Scientist: One phenylalanine stands out at this site, on a target helix with the binder's aromatic rings gathered around it. The target is a BAH domain-containing protein from Pentapetalae, with this sequence: MAKPKAPRRTLDSYTVKHINKTIRAGDCVLMRPSDQSKPSYVAKIDRIEADGRGANVKVHVRWYYRPEESIGGRRQFHGSKEVFLSDHFDVQSADTIEGKCTVHTFKSYTKLDAVGNEDFFCRFEYNSSTGAFDPDRVAVYVLQVRDALQP

The starting design is a 69-residue minibinder: NEDLEEFLKGFSLEELDKGLDEFQEFVAEIIKENGPKIKESKLEELQDIENAFYAAFFKKLDEKQAEAQ

Folding the sequences together gives this model.
């Protein structure tokens, strides 16, 4: 019997043809929503893989959640372009990528003169199972209180 | 607090940013001075005040960024 085909391999970069943009691990991207009435999903690329022929390109992503997508929902103290970096990992076809985006730090975002559809910011990591945020400001205050006590 | 949010609407982005920093320093001083005796419900109240600052700040930021377009 012939040897098995080469295993899938990690690419350093990939040019997504339909948007003519090159992506790399660490880039943030907008991805096609499952429901056309919804805004694009926001994701961070962990790695890019292809088959042994360099085809069937897939991205391993970590999802950002919009406040509306979180258990607690959108609150007045959330920014309109705020997203949360979740613990939800996934594998998607590179063909679902609609464009690149930038997820800024909070301070960088506040300094932008103009904000495009591709600009977001993130302050918190988000646990999709529990709805908990990191940092949790109340939990930080509680730990500071405990640290003030003798062991 | 709705009364605090209404009060904060009158401040600029710069004033809200500074006020947030000062409030966070104030909380740190309270914890340092009263740590073992602070109830968790008080810490939650302090977080609600911080959230009011953020709500006012983001409203003002959106207005500024929309005007820049």
């Amino acid at each position: 019997m012939a040897k098995p085909k080469a295993p899938r391999r990690t690419l350093d970069s990939y040019t997504v043809k339909h948007i003519n943009k090159t992506i790399r691990a660490g880039d943030c991207v907008l991805m096609r929503p499952s429901d056309q009435s919804k805004p694009s999903y926001v994701a961070k690329i962990d790695r890019i893989e292809a088959d042994g022929r360099g085809a069937n390109v897939k991205v391993h992503v970590r999802w950002y959640y919009r406040p509306e997508e979180s258990i607690g929902g959108r609150r007045q103290f959330h920014g309109s372009k705020e997203v949360f970096l979740s613990d939800h990992f996934d594998v998607q076809s590179a063909d679902t990528i609609e464009g690149k985006c930038t997820v800024h730090t909070f301070k960088s975002y506040t300094k932008l003169d103009a904000v495009g559809n591709e600009d977001f910011f993130c302050r918190f990591e988000y646990n999709s199972s529990t709805g908990a945020f990191d940092p949790d400001r109340v939990a930080v205050y509680v730990l500071q209180v405990r640290d003030a006590l003798q062991p | 607090n709705e009364d605090l949010e209404e009060f904060l609407k009158g401040f600029s982005l710069e004033e809200l940013d500074k006020g947030l920093d000062e409030f966070q320093e104030f909380v740190a001083e309270i914890i340092k001075e009263n740590g073992p005796k602070i109830k968790e419900s008080k810490l939650e109240e302090l977080q609600d005040i911080e959230n009011a600052f953020y709500a006012a700040f983001f409203k003002k930021l959106d207005e500024k960024q929309a005007e820049a377009q």

How do they meet?

Colleague: That residue is the target's Phe106, and it lies against Tyr54, Phe57 and Phe58 on the binder's third helix. Every structure and effect on binding here comes from computation, with no experiment behind it. Each trial is compared with the best design so far, the reference.

Scientist: The binder's Asn51 rests against the target's Phe77. What does Asn51Ile do?

Colleague: It brings a large predicted loss, and the binder can no longer be placed reliably on the target. A hydrophobic side chain might seem suited to an aromatic neighbour, but isoleucine branches close to the backbone and may fit this spot poorly.

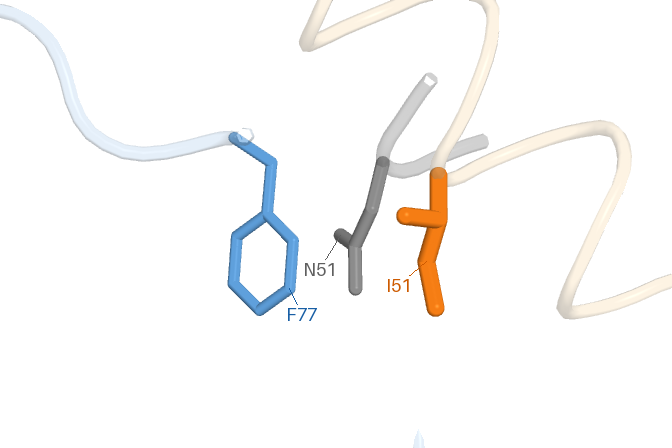
Asn51Ile beside the target's Phe77, with the old side chain in gray, the new one in orange and target residues in blue. Here and below, any dashes link polar atoms that lie close in one sampled model; the description keeps to bonds found in a majority of the models.

Scientist: On the binder's second helix, Val27 touches the target's Tyr141. How about Val27Gln?

Colleague: That is predicted to bind worse. Glutamine keeps the contact and adds a hydrogen bond to Tyr141, but the bond may not repay the cost of drawing an amide out of water.

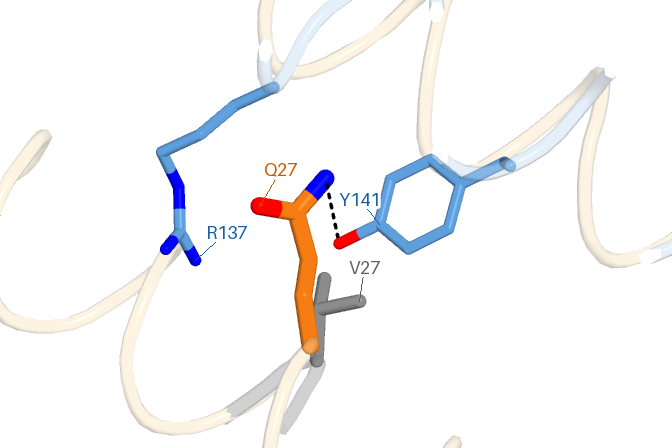
Val27Gln near the target's Arg137 and Tyr141, with the old binder laid onto the new pose.

Scientist: And Glu5Lys, on the first helix, where the glutamate only grazes the target's Gln76?

Colleague: Predicted binding is about the same, so the reference stays. The binder shifts, and lysine brushes Gln76 just as lightly. The position is probably too peripheral for its charge to matter much.

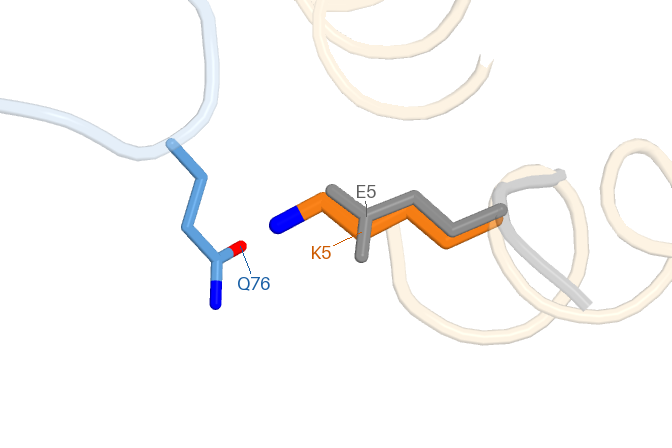
Glu5Lys near the target's Gln76, with the old binder laid onto the new pose.

Scientist: On the third helix, Ala55 sits against the target's Gln76, and Asp62 hydrogen-bonds to its Ser80. What happens with Ala55Leu and Asp62Leu together?

Colleague: The design is far less likely to bind, by the model, and has no dependable pose. Leucine might crowd position 55, and it cannot supply the side-chain hydrogen bond at 62. This trial does not separate those possibilities.

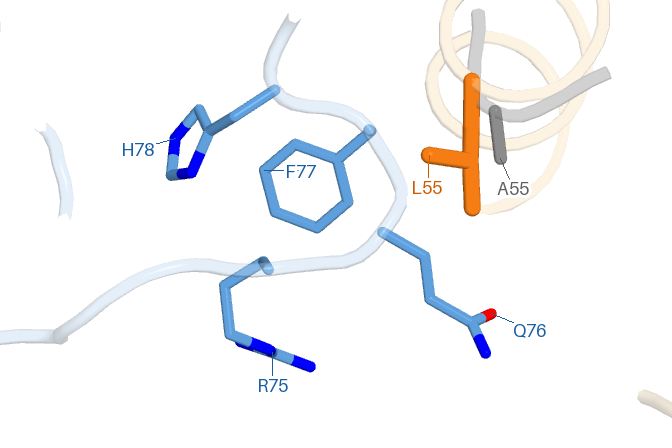
Ala55Leu laid onto the earlier pose, beside the target's Arg75, Gln76, Phe77 and His78.

Scientist: What of Gly35Met with Phe58Val? The binder's Gly35, in a loop, scarcely reaches the target's Val145. Phe58 nestles among target residues Phe77, His78, Gly79, Phe106, Phe121 and Arg123.

Colleague: The predicted loss is large, and no convincing placement emerges. Valine probably leaves much of that aromatic pocket empty, though replacing a flexible loop glycine could also contribute.

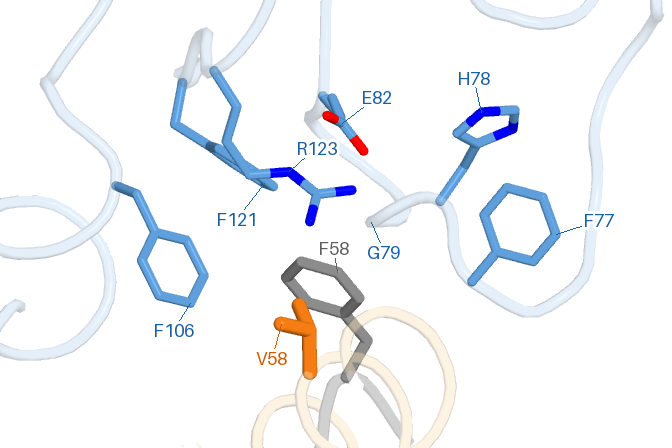
Phe58Val laid onto the earlier pose, among target residues including Phe77, His78, Phe106 and Phe121.

Scientist: Further along the third helix, Leu61 contacts the target's Tyr109 and Thr110. How does Leu61Phe fare?

Colleague: It is predicted to bind better and becomes the reference. Phenylalanine keeps those neighbours and also reaches the target's Val115, suggesting that the ring fills this surface more fully. Elsewhere, the binder's Leu20 meets Phe106. Its Gln65 stops packing against Tyr109, touches the target's Ala114, and takes over from the binder's Gln69 in hydrogen-bonding to the Val115 backbone.

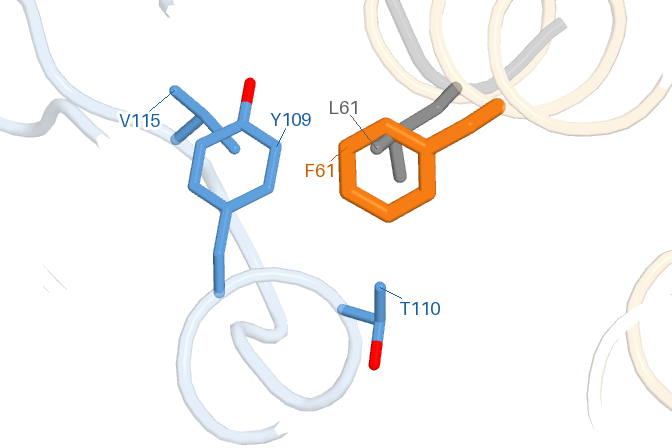
Leu61Phe beside the target's Tyr109, Thr110 and Val115.

Scientist: The binder's Phe57 lies against the target's Phe106 and Thr110, next to Phe58 in its pocket. What do Phe57Tyr and Phe58Tyr give?

Colleague: The pair is less likely to bind, by the model. Both rings keep essentially the same neighbours, and Tyr58 hydrogen-bonds to the target's Arg123. Burying a hydroxyl may be costly at either position or both.

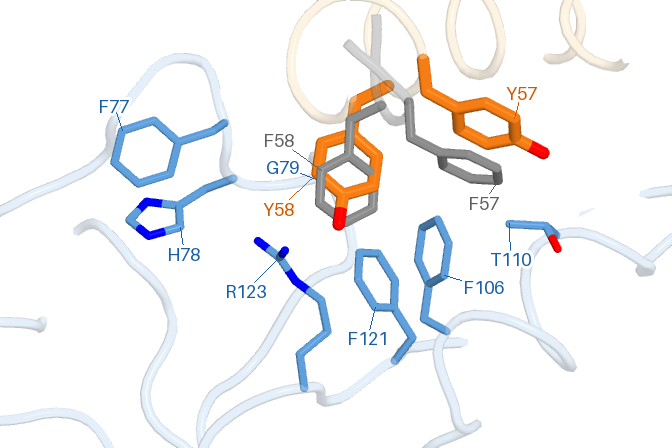
Phe57Tyr and Phe58Tyr among target residues including Phe77, Phe106, Thr110, Phe121 and Arg123.

Scientist: In this reference, Ile31 on the second helix has no lasting contact with the target. What about Ile31Val?

Colleague: The prediction is essentially unchanged, and isoleucine stays. Valine makes no steady contact either. The pose shifts and the binder's Val27 leaves Tyr141, which suggests that this contact contributes little.

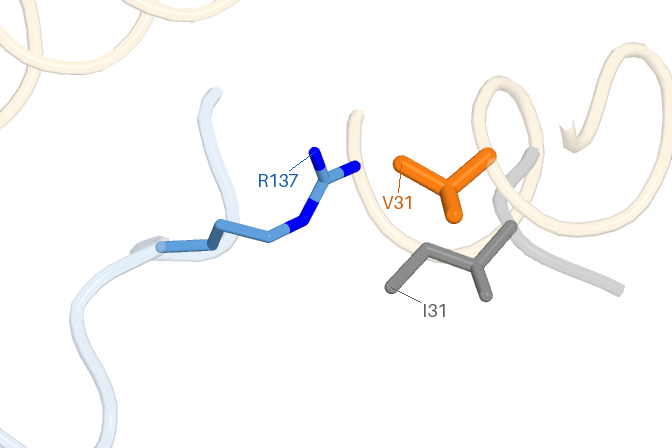
Ile31Val near the target's Arg137, with the old binder laid onto the new pose.

Scientist: Then take Val27Ala with Asp62Glu. In the reference, the valine touches the target's Tyr141 and the aspartate bonds to its Ser80.

Colleague: That is a predicted gain, and both substitutions carry forward. Ala27 has no stable contact, while Glu62 lies against Ser80 and hydrogen-bonds to its side chain and backbone. As the pose shifts, the binder's Gln24 meets the target's Val142, and the salt bridge to the target's Arg137 passes from Glu50 to Glu40. Glutamate's longer reach is a plausible explanation, but neither substitution is tested alone.

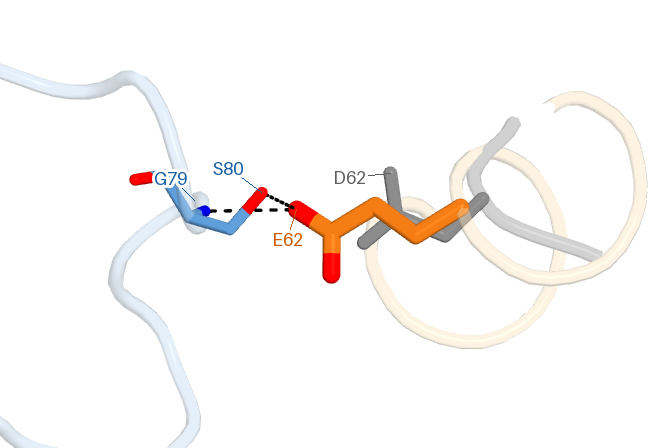
Asp62Glu beside the target's Gly79 and Ser80.

Scientist: With Glu62 bonded to Ser80 and Glu5 still skimming Gln76, what follows from Glu5Lys plus Glu62Lys?

Colleague: The design is predicted to bind far worse. Neither lysine holds a target contact. The binder moves, losing the new Gln24 and Glu40 interactions, although Phe58 gains contact with Arg123. Since Glu5Lys alone makes little difference in the starting design, the lost bonds to Ser80 are the likelier cause.

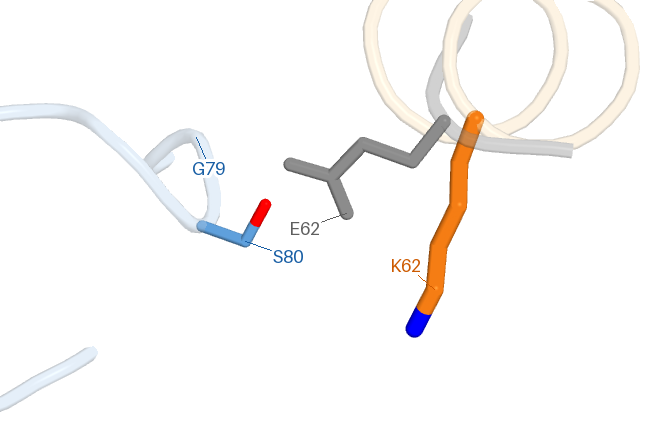
Glu62Lys beside the target's Gly79 and Ser80.

Scientist: And Glu62Leu alone, replacing that same partner of Ser80?

Colleague: It gives a large predicted loss, with no trustworthy pose to inspect. Here the effect belongs to position 62, presumably because a hydrocarbon side chain cannot accept hydrogen bonds from the target's loop.

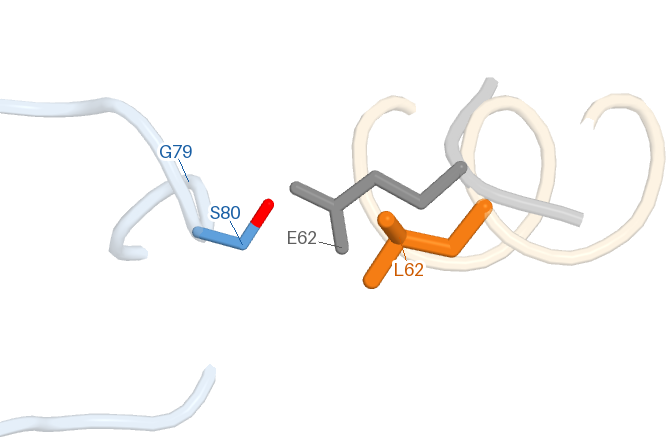
Glu62Leu laid onto the earlier pose, beside the target's Gly79 and Ser80.

Scientist: The binder's Ile31 now touches the target's Val140. Its Gln65 rests on Ala114 and Val115, bonding to the latter's backbone. How do Ile31Trp and Gln65His do?

Colleague: By the model, they make binding less likely. The pose shifts, tryptophan only brushes Val140, and histidine keeps the packing without the backbone bond. Either the missing bond or a poorly accommodated tryptophan could be responsible.

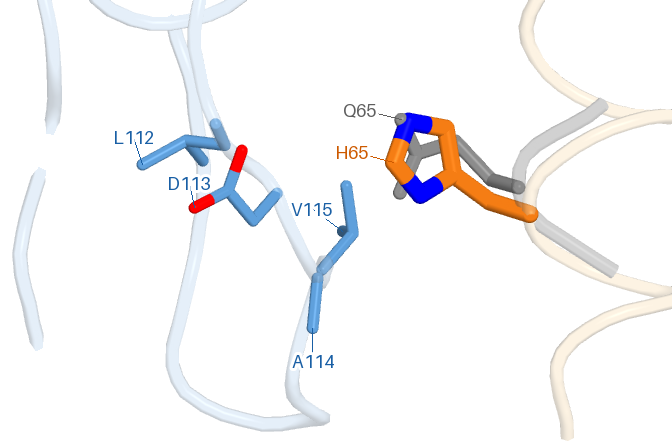
Gln65His beside the target's Leu112, Asp113, Ala114 and Val115.

Scientist: What about Pro36Gly in a binder loop, with Ala68Leu at the end of the third helix? Neither original residue consistently touches the target.

Colleague: Together they are more likely to bind, by the model, and both join the reference. Leu68 reaches the target's Ala114, while Gly36 has no regular partner. Leucine may extend the packed surface and glycine may relax the loop, so the credit cannot be assigned.

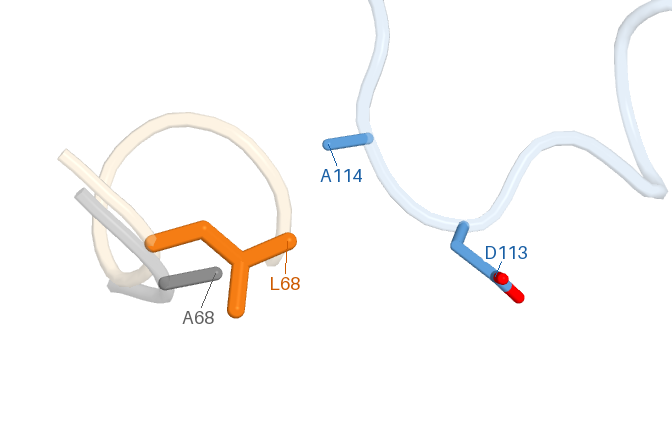
Ala68Leu beside the target's Asp113 and Ala114.

Scientist: Back at the glutamate that bonds to the target's Ser80, what does Glu62Trp do?

Colleague: It is predicted to bind far worse. The ring lies against the target's Ser80, Lys81 and Val115, but the hydrogen bonds are gone. The binder shifts, bringing its Ala27 and Leu43 against Tyr141 and returning the Arg137 salt bridge to Glu50. Added packing apparently cannot replace a carboxylate here.

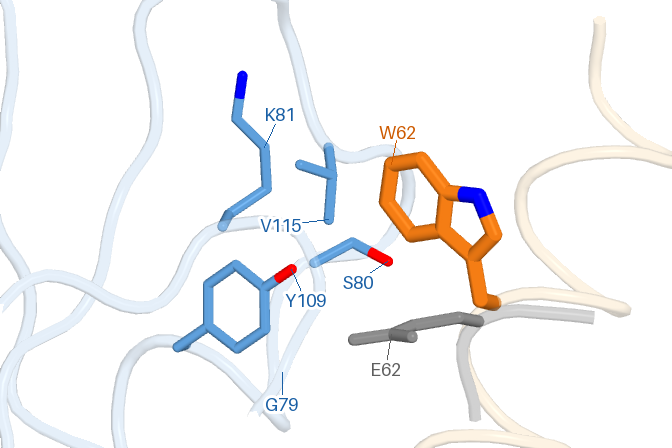
Glu62Trp among the target's Gly79, Ser80, Lys81, Tyr109 and Val115.

Scientist: On the second helix, Asp17 forms a salt bridge with the target's Lys107. How does Asp17Leu turn out?

Colleague: It yields a predicted gain and becomes the reference. Leucine settles against the target's Phe106 and Thr110, although Lys107 loses its bridges to both Asp17 and the binder's Asp21. Exposed salt bridges compete with water, so covering more of the hydrophobic patch is probably worth more.

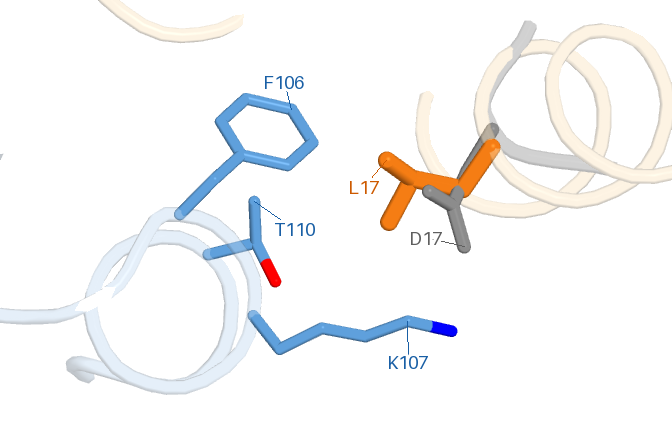
Asp17Leu beside the target's Phe106, Lys107 and Thr110.

Scientist: Glu50, on the third helix, now leans on the target's Val138. What about Glu50Met?

Colleague: That is a predicted loss, so glutamate stays. Methionine still touches Val138, but the binder's Glu29 loses its salt bridge to the target's Arg146, and Leu43 parts from Arg137. The local contact does not explain the result, though those indirect changes might.

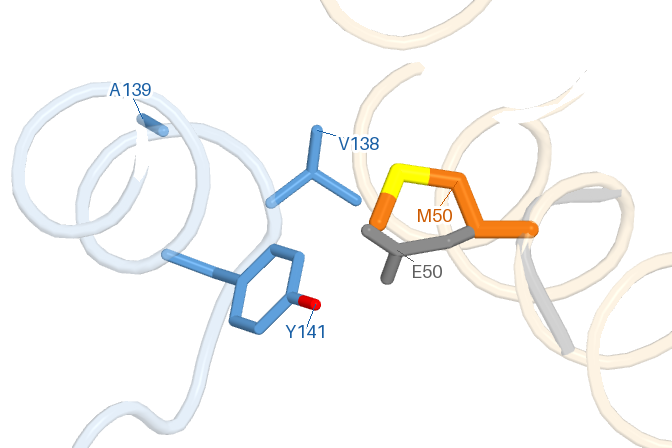
Glu50Met beside the target's Val138, Ala139 and Tyr141.

Scientist: Which design comes out best overall?

Colleague: The one carrying Asp17Leu, Val27Ala, Pro36Gly, Leu61Phe, Asp62Glu and Ala68Leu. It is predicted to bind far better than the start, with a confidently modelled interface. Its sequence is: NEDLEEFLKGFSLEELLKGLDEFQEFAAEIIKENGGKIKESKLEELQDIENAFYAAFFKKFEEKQAELQ

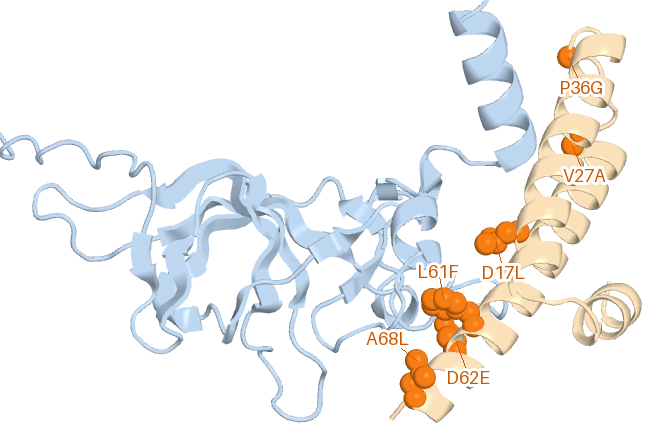
The final complex, with the target in pale blue, the binder in pale orange and the side chains that differ from the start as orange spheres.

Scientist: So what does this target want from a binder?

Colleague: The predictions favor a hydrophobic face over the target's Phe106 and its neighbours. The binder supplies Tyr54 and Phe57, with Phe58 in the pocket beside the target's Phe77 and Phe121. Leucine at 17 and phenylalanine at 61 extend that face, and each gives a predicted gain on its own.

Around it, the favored design keeps specific polar side chains. The clearest case is an acid at 62 to bond with the target's Ser80, with glutamate in the best design. Asn51 and Glu50 are preferred to the hydrophobic replacements tried. Gln65 and Leu68 seem to suit the target's loop around Ala114, though that evidence comes from paired substitutions.

The predictions argue against hydrophobic or positive residues at 62, glutamine at 27 and, less directly, shrinking Phe58 or adding hydroxyls to both 57 and 58. They also caution against judging by a single contact, since a new hydrogen bond can accompany a predicted loss, and a broken salt bridge a predicted gain.